# A minibinder for a DUF3343 domain-containing protein

The target is a DUF3343 domain-containing protein from Coprothermobacter proteolyticus; the sequence may be one domain of it. The site poses a mixed chemical problem. A helix offers Val17, Ala20 and Met21 beside the charged Glu24, and neighbouring strands add Leu36, Ile37, Pro38 and Val49. Around this greasy surface lie loops with polar or small residues, among them Ser16, Cys47 and Gly48, and the positively charged Arg41. A binder has to cover the greasy part while satisfying the charges and exposed backbone near it.

No binding has been measured here: the structures and the outcomes alike are computed.

Target sequence: MEQHSTSGYYLITFPSVHHAMAFEDKARNGPLVFQLIPVPREISSSCGVAAKVQHITKEELLQLLREYNLSFSGVYFYADDGFSKPQRVL

Starting minibinder, 94 residues: SLEFMRLVASVMEEVFRDMGGEDVRVEERDDAIAVSATVKGKRLLYTVYENPSVLRDPDKPADYAIQVPLEQFEGLSRETLLKIHRFMARVMVN

Modelled complex:
């Protein structure tokens, strides 16, 4: 599965705004490159803030989420092809 | 309750105004209140709701929108509400 490992980004969703704030606090000093953004309309939202994560593989992301003990409600993959719908991967 | 929803909405209204927001509008609907403002050339839309079925907006007149259920704010102090809403407003203008 050659093209999906490098062409896109992940979106992490949270159970509450408080969890999103905690994610930022815990992850800011780590290796994860992320930006907080409003949750896109197509995502079934549990709170209105999500984290956009780029330049990482699914396996690396899942390992970091576990190592940092970060709380989240879901993880989605957005392909950079302009047509694919986001796919829930966790 | 509607009274609490208005309180929460007023916190974001205050936050938008403190950020230099222009054309700040508050619109009450069944089980939701929408607060919108123009900040740094971007139209921001914040909606606090009790029932997600009232979130009907196929057209997004806003550049950025955040929608949150009212229940997550129950029991929080005004200081904490301000902190959370400033966080959300910062996310919107990123």
């Amino acid at each position: 599965m050659e093209q999906h490992s490098t062409s896109g980004y992940y979106l992490i969703t949270f159970p509450s705004v408080h969890h999103a704030m905690a994610f930022e606090d815990k992850a800011r000093n780590g290796p994860l490159v992320f930006q907080l953004i409003p949750v896109p309309r197509e995502i079934s939202s549990s709170c209105g803030v999500a984290a956009k994560v780029q330049h990482i593989t699914k396996e690396e992301l899942l390992q970091l989420l576990r190592e940092y003990n970060l709380s989240f409600s879901g993880v989605y993959f957005y392909a950079d092809d302009g047509f694919s719908k986001p796919q829930r991967v966790l | 309750s509607l009274e609490f929803m208005r309180l929460v909405a007023s916190v974001m209204e205050e936050v938008f105004r403190d950020m230099g927001g222009e054309d700040v509008r508050v619109e009450e609907r069944d089980d939701a209140i929408a607060v919108s403002a123009t900040v740094k050339g971007k139209r921001l839309l914040y909606t606090v709701y009790e029932n997600p079925s009232v979130l009907r907006d196929p057209d997004k007149p806003a550049d950025y929108a955040i929608q949150v259920p009212l229940e997550q704010f129950e029991g929080l102090s005004r200081e904490t509400l301000l902190k959370i809403h400033r966080f959300m407003a910062r996310v919107m203008v990123n």

The starting design is the first baseline. Its second helix sets Lys83, Ile84, Phe87, Met88 and Val91 against the target, with Arg90 in a salt bridge to Glu24. Ile66, on a strand, packs against Pro38 and Gly48, and Gln72, in a loop, hydrogen-bonds to the backbone of Val17. Each candidate below is compared with the baseline of its moment.

1. The first candidate carries Phe87His, on the second helix of the binder. In the baseline, Phe87 packs against the target's Val17, Ala20, Met21, Leu36 and Val49. The candidate ranks far worse, and the baseline stays as it is. The model no longer settles on a reliable placement, so no new contacts can be read. A likely reason is that histidine, though aromatic, is too polar for such greasy surroundings.

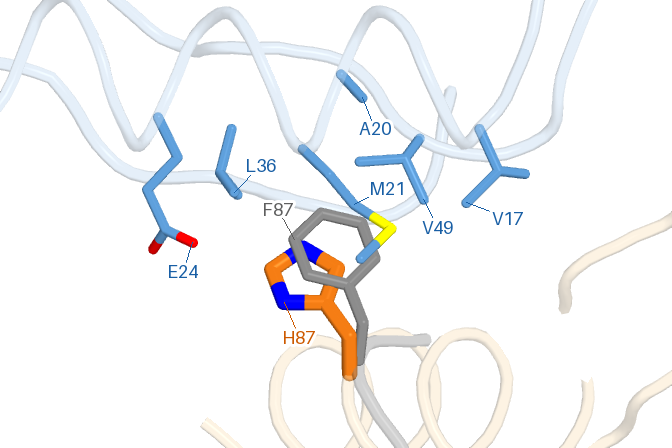
Close-up of Phe87His laid onto the earlier design's pose, with the old side chain gray, the new one orange, and the target's Val17, Ala20, Met21, Glu24, Leu36 and Val49 blue. These views use one predicted model apiece and draw its polar contacts as dashes; only those that persist from model to model count as bonds in the text.

2. Phe87Lys alters the same helix position, where the baseline phenylalanine touches the same five target residues. Predicted binding is far weaker, and the baseline is kept. Again the computed complex has no dependable arrangement from which to read contacts. Lysine's positive charge is probably costly beside so many nonpolar side chains.

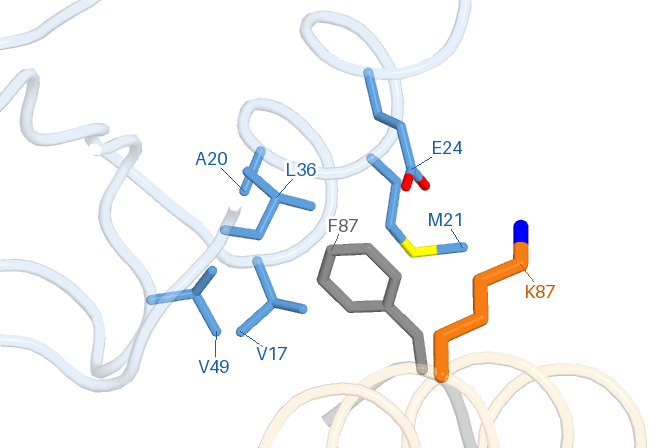
Close-up of Phe87Lys laid onto the earlier design's pose, with the target's Val17, Ala20, Met21, Glu24, Leu36 and Val49.

3. Pro58Ile falls in a binder loop, where Pro58 makes only marginal contact with the target's Arg41. This substitution is predicted to be harmless, with no real change in rank, and it is not carried forward. Ile58 has no lasting contact with the target. With so little interaction to lose, a small effect is unsurprising.

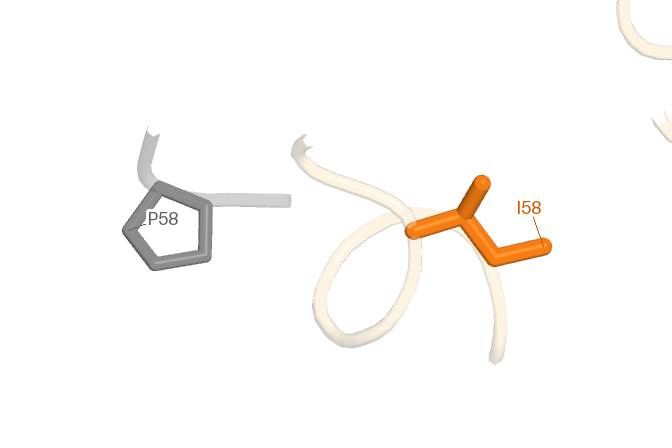
Close-up of Pro58Ile, the old binder laid onto the new pose, with no target residue close enough to be drawn.

4. Val91Phe is a change near the end of the second helix. Val91 packs against Leu36, Ile37, Pro38 and Val49 of the target. The candidate ranks far worse, so valine remains in the baseline. Phe91 keeps Leu36, Ile37 and Val49 but loses Pro38; elsewhere, the binder's Phe87 loses Val49 while Pro69 gains contact with Cys47. The large ring may simply be too bulky for the space valine fills.

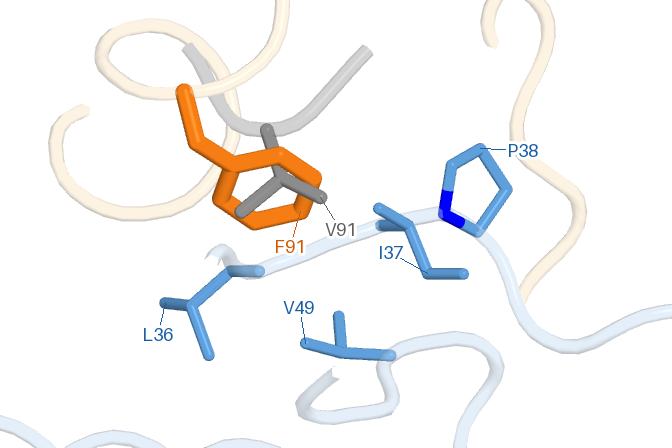
Close-up of Val91Phe, with the target's Leu36, Ile37, Pro38 and Val49.

5. Val91Ser puts a small polar side chain at the same position, in place of the valine that meets those four target residues. Its predicted binding is much weaker, and the baseline does not change. Ser91 reaches only Leu36 and Val49, although Phe87 gains a contact with Glu24. Serine probably offers too little nonpolar surface here.

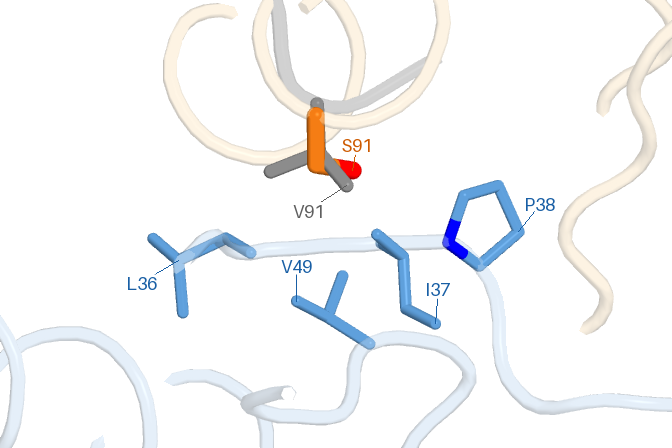
Close-up of Val91Ser, with the target's Leu36, Ile37, Pro38 and Val49.

6. Val54Tyr lies in a binder loop, and Val54 has no lasting contact with the target. The candidate ranks level with the baseline, which is retained. Tyr54 makes no lasting contact either, so the added ring seems to stay clear of the interface.

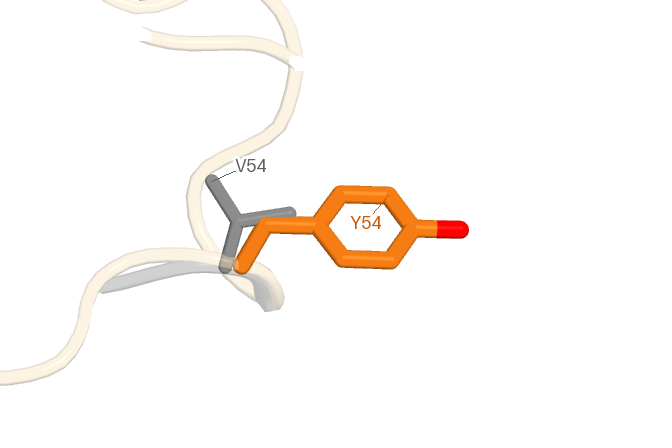
Close-up of Val54Tyr, with no target residue close enough to be drawn.

7. Arg90Ile removes a charged side chain from the second helix, where Arg90 forms a salt bridge with the target's Glu24. The substitution is predicted to be harmful, and arginine stays. Ile90 finds no lasting contact with the target. The likely cost is the lost charge pairing, since isoleucine cannot offer Glu24 a positive partner.

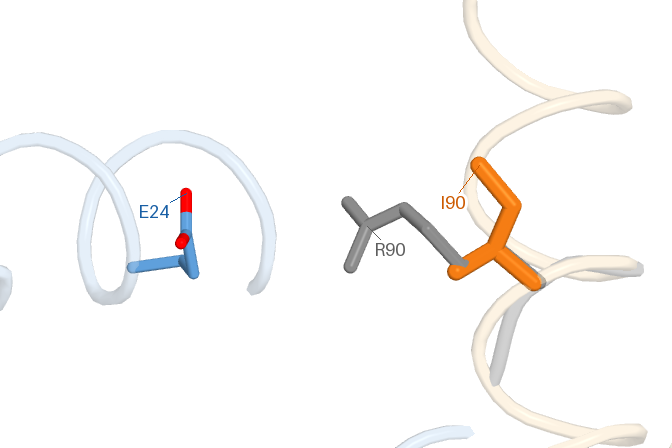
Close-up of Arg90Ile, with the target's Glu24.

8. Arg56Gln is another loop substitution; Arg56 just grazes the target's Arg41. Predicted binding is essentially unchanged, and the candidate is set aside. Gln56 has no lasting contact. The original arginine had little to contribute, perhaps because its charge matches that of Arg41.

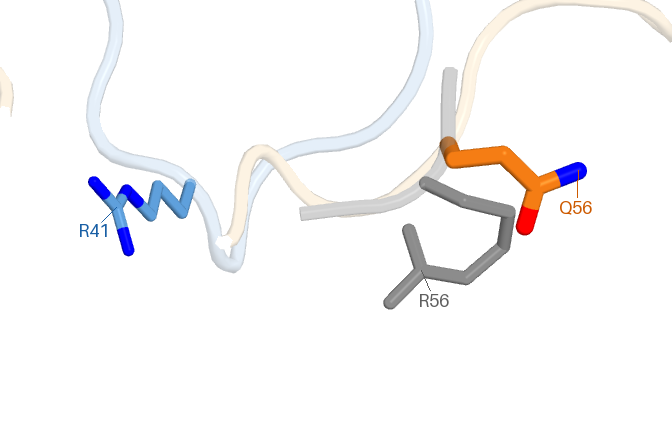
Close-up of Arg56Gln, with the target's Arg41.

9. Ala89Val enlarges a side chain on the second helix. Ala89 has no lasting contact with the target. This candidate ranks better and becomes the new baseline. Val89 itself still does not touch the target, but elsewhere Pro69 now packs against Cys47, and Gln72 gains a hydrogen bond to the backbone of Cys47. Those additions may contribute, though the contacts do not show how residue 89 would bring them about.

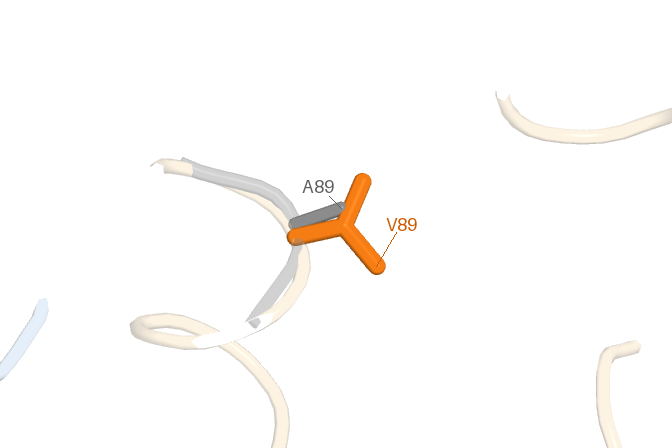
Close-up of Ala89Val, with no target residue close enough to be drawn.

10. Asn94His, tested with Val89 in place, changes the binder's last residue. The backbone of Asn94 hydrogen-bonds to the target's Gln35. The outcome is about even, and asparagine is kept. His94 is left with only slight contact to Gln35 and Leu36. Whatever the original hydrogen bond provides, its loss appears to matter little.

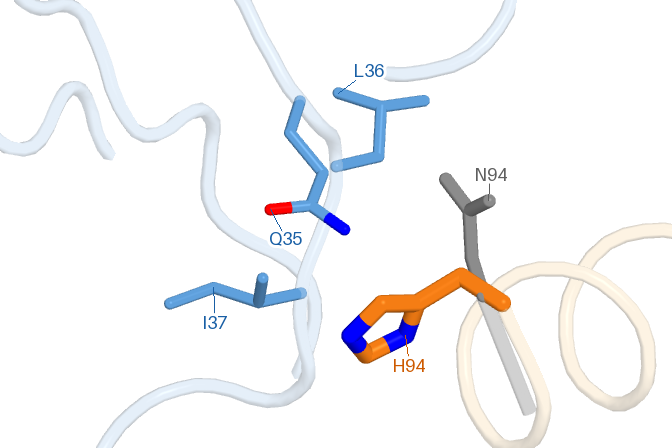
Close-up of Asn94His, with the target's Gln35, Leu36 and Ile37.

11. Ile84Gln replaces a greasy side chain on the second helix with a neutral polar one. In the baseline, Ile84 packs against the target's Val17 and His18. The substitution is predicted to be helpful, and the baseline now carries both Val89 and Gln84. Gln84 retains Val17 but not His18, so the contacts alone do not explain the gain. One possibility is that this position favors a polar side chain that can still lie against Val17.

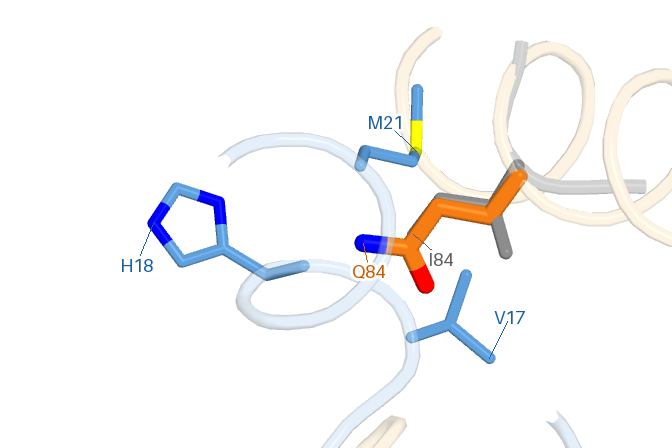
Close-up of Ile84Gln, with the target's Val17, His18 and Met21.

12. Asn94Gln returns to the last residue, where Asn94 in the current baseline only lightly meets Gln35 and Leu36. The candidate ranks about the same, and the baseline stands. The side chain of Gln94 hydrogen-bonds to the backbone of Leu36. That extra bond brings no clear predicted benefit, perhaps because this end of the binder contributes little.

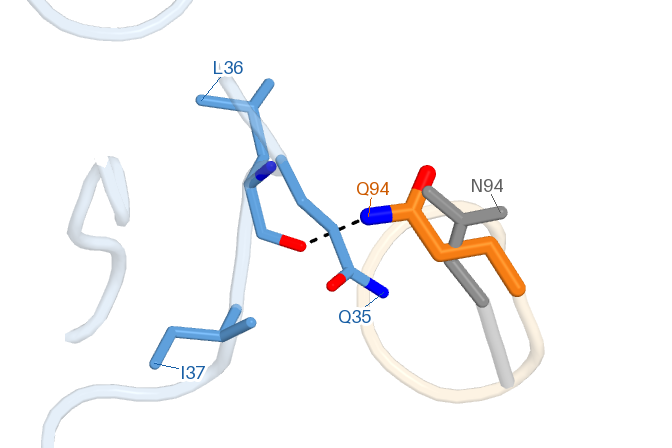
Close-up of Asn94Gln, with the target's Gln35, Leu36 and Ile37.

13. Gln72Trp changes a loop residue with several roles: Gln72 packs against Ser16 and Cys47, and its side chain hydrogen-bonds to the backbones of Val17 and Cys47. Predicted binding is far weaker, and glutamine remains. Trp72 touches more of the target, packing against Pro15, Ser16, Val17, Cys47 and Gly48, with a hydrogen bond to the backbone of Pro15. The broader contact apparently does not repay the loss of glutamine's two hydrogen bonds.

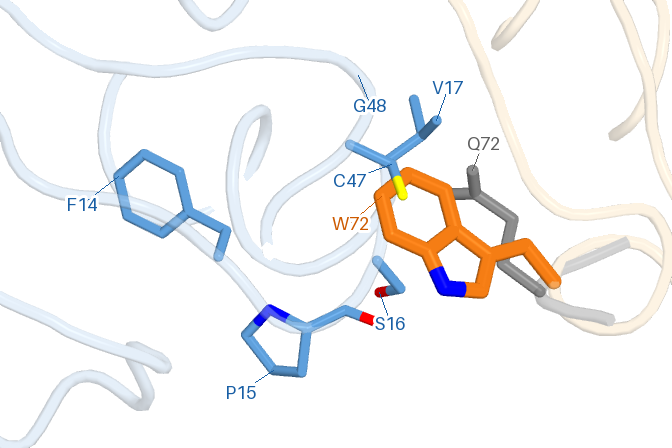
Close-up of Gln72Trp, with the target's Phe14, Pro15, Ser16, Val17, Cys47 and Gly48.

14. Gln67Glu adds a negative charge on a binder strand. Gln67 makes only slight contact with Val39, Arg41, Cys47 and Gly48. The candidate is predicted to be harmless but no improvement, and is not adopted. Glu67 forms a salt bridge with Arg41. The gain may be small because Asp57 of the baseline already pairs with that arginine.

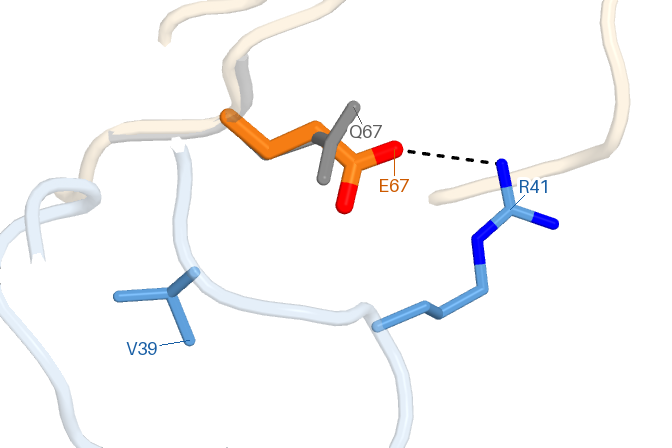
Close-up of Gln67Glu, with the target's Val39 and Arg41.

15. Gln84Lys revisits the second helix, where Gln84 packs against Val17. It ranks worse, leaving glutamine in the baseline. Lys84 touches both Val17 and Met21, yet Pro69 loses Cys47 and Gln72 loses its hydrogen bond to the Cys47 backbone. A positive charge may suit these greasy neighbours less well than a neutral polar group.

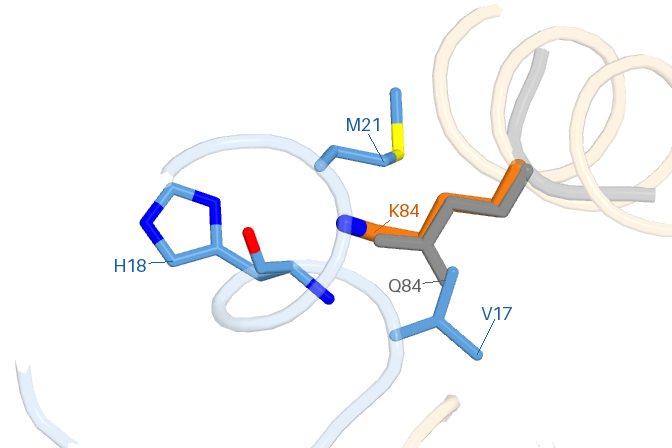
Close-up of Gln84Lys, with the target's Val17, His18 and Met21.

16. Ile66Thr alters a binder strand, where Ile66 packs against Pro38 and Gly48. Predicted binding is weaker, and the substitution is dropped. Thr66 merely skims Gly48, and the same two Cys47 contacts, from Pro69 and Gln72, disappear. Threonine is smaller and more polar, which probably leaves Pro38 poorly covered.

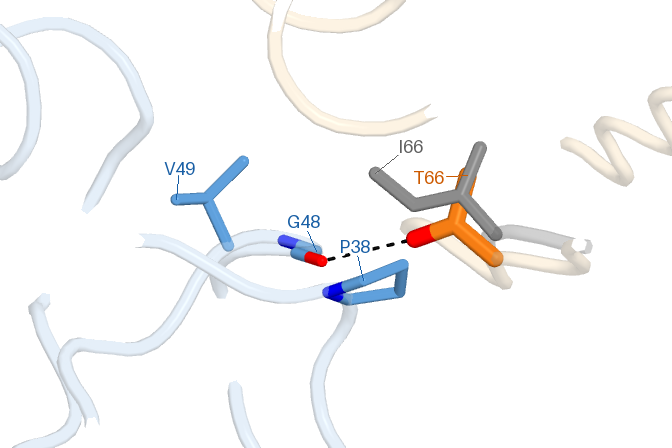
Close-up of Ile66Thr, with the target's Pro38, Gly48 and Val49.

17. Val91Leu exchanges one greasy side chain for a slightly larger one, at the helix position that packs against Leu36, Ile37, Pro38 and Val49. The candidate ranks far worse, and valine is retained. Leu91 keeps every one of those contacts except Leu36. Because the chemistry is so similar, size and shape are the likelier cause.

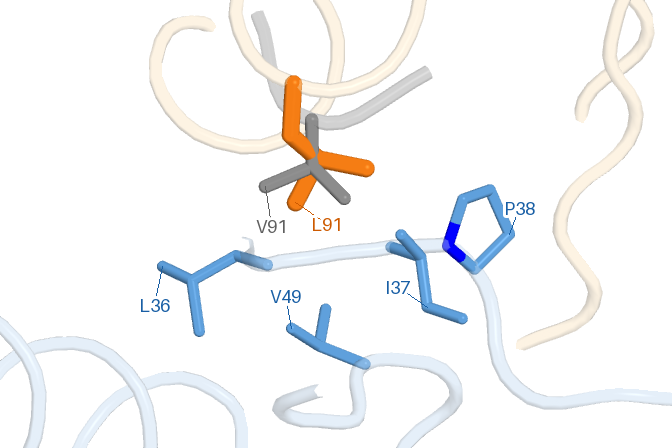
Close-up of Val91Leu, with the target's Leu36, Ile37, Pro38 and Val49.

18. Asp57Ser removes a negative charge from a binder loop, where Asp57 forms a salt bridge with Arg41. Predicted binding hardly moves, and the baseline is unchanged. Ser57 has only a faint contact with Arg41. This salt bridge seems to contribute little overall.

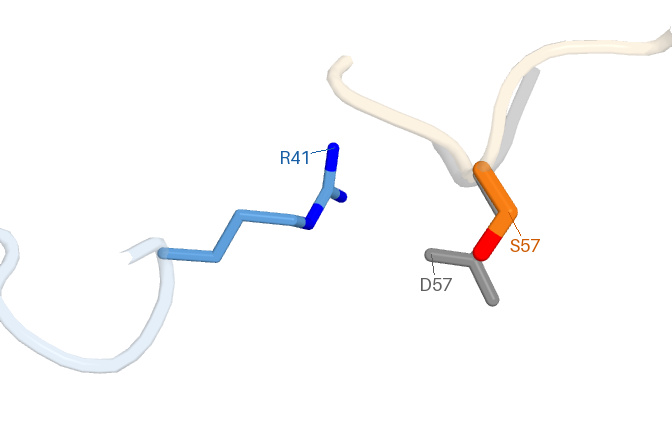
Close-up of Asp57Ser, with the target's Arg41.

The overall best is therefore the baseline carrying Ala89Val and Ile84Gln, which ranks better than the starting design and has a confidently modelled interface.

Final sequence: SLEFMRLVASVMEEVFRDMGGEDVRVEERDDAIAVSATVKGKRLLYTVYENPSVLRDPDKPADYAIQVPLEQFEGLSRETLLKQHRFMVRVMVN

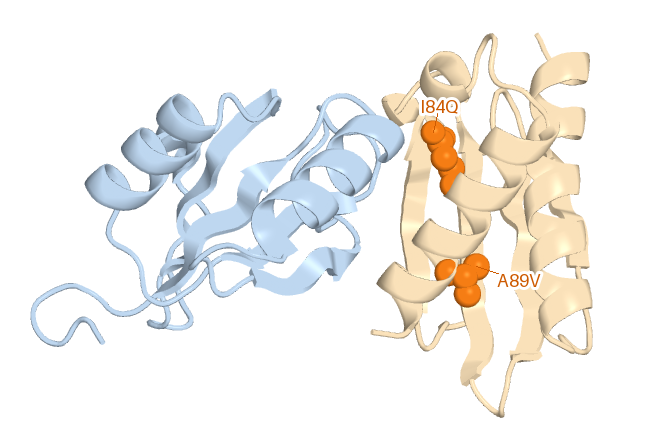
The whole final complex, with the target pale blue, the binder pale orange, and the side chains that differ from the start shown as orange spheres.

What this target wants, according to the predictions, is a compact greasy contact from the second helix, framed by a few well-placed polar groups. Position 87 favors phenylalanine over histidine or lysine, so polar or charged replacements are best avoided there. Position 91 favors valine: serine, leucine and phenylalanine all fare much worse, which argues for a close fit in both size and greasiness. Position 66 favors isoleucine over threonine against Pro38.

Polar groups matter where they have a definite partner. Arginine at 90 suits Glu24, and glutamine at 72 suits the backbones of Val17 and Cys47; a bulky tryptophan there is a poor trade. At 84, neutral glutamine is favored over both isoleucine and lysine, while valine at 89 helps for reasons the contacts leave open.

Not every contact pays. Substitutions at 57 and 67 suggest that salt bridges to Arg41 add little, and the changes tested at 54, 56, 58 and 94 make no clear difference. Lys83, Met88 and Pro69 also touch the target, but with no substitution tested there, their importance remains unknown.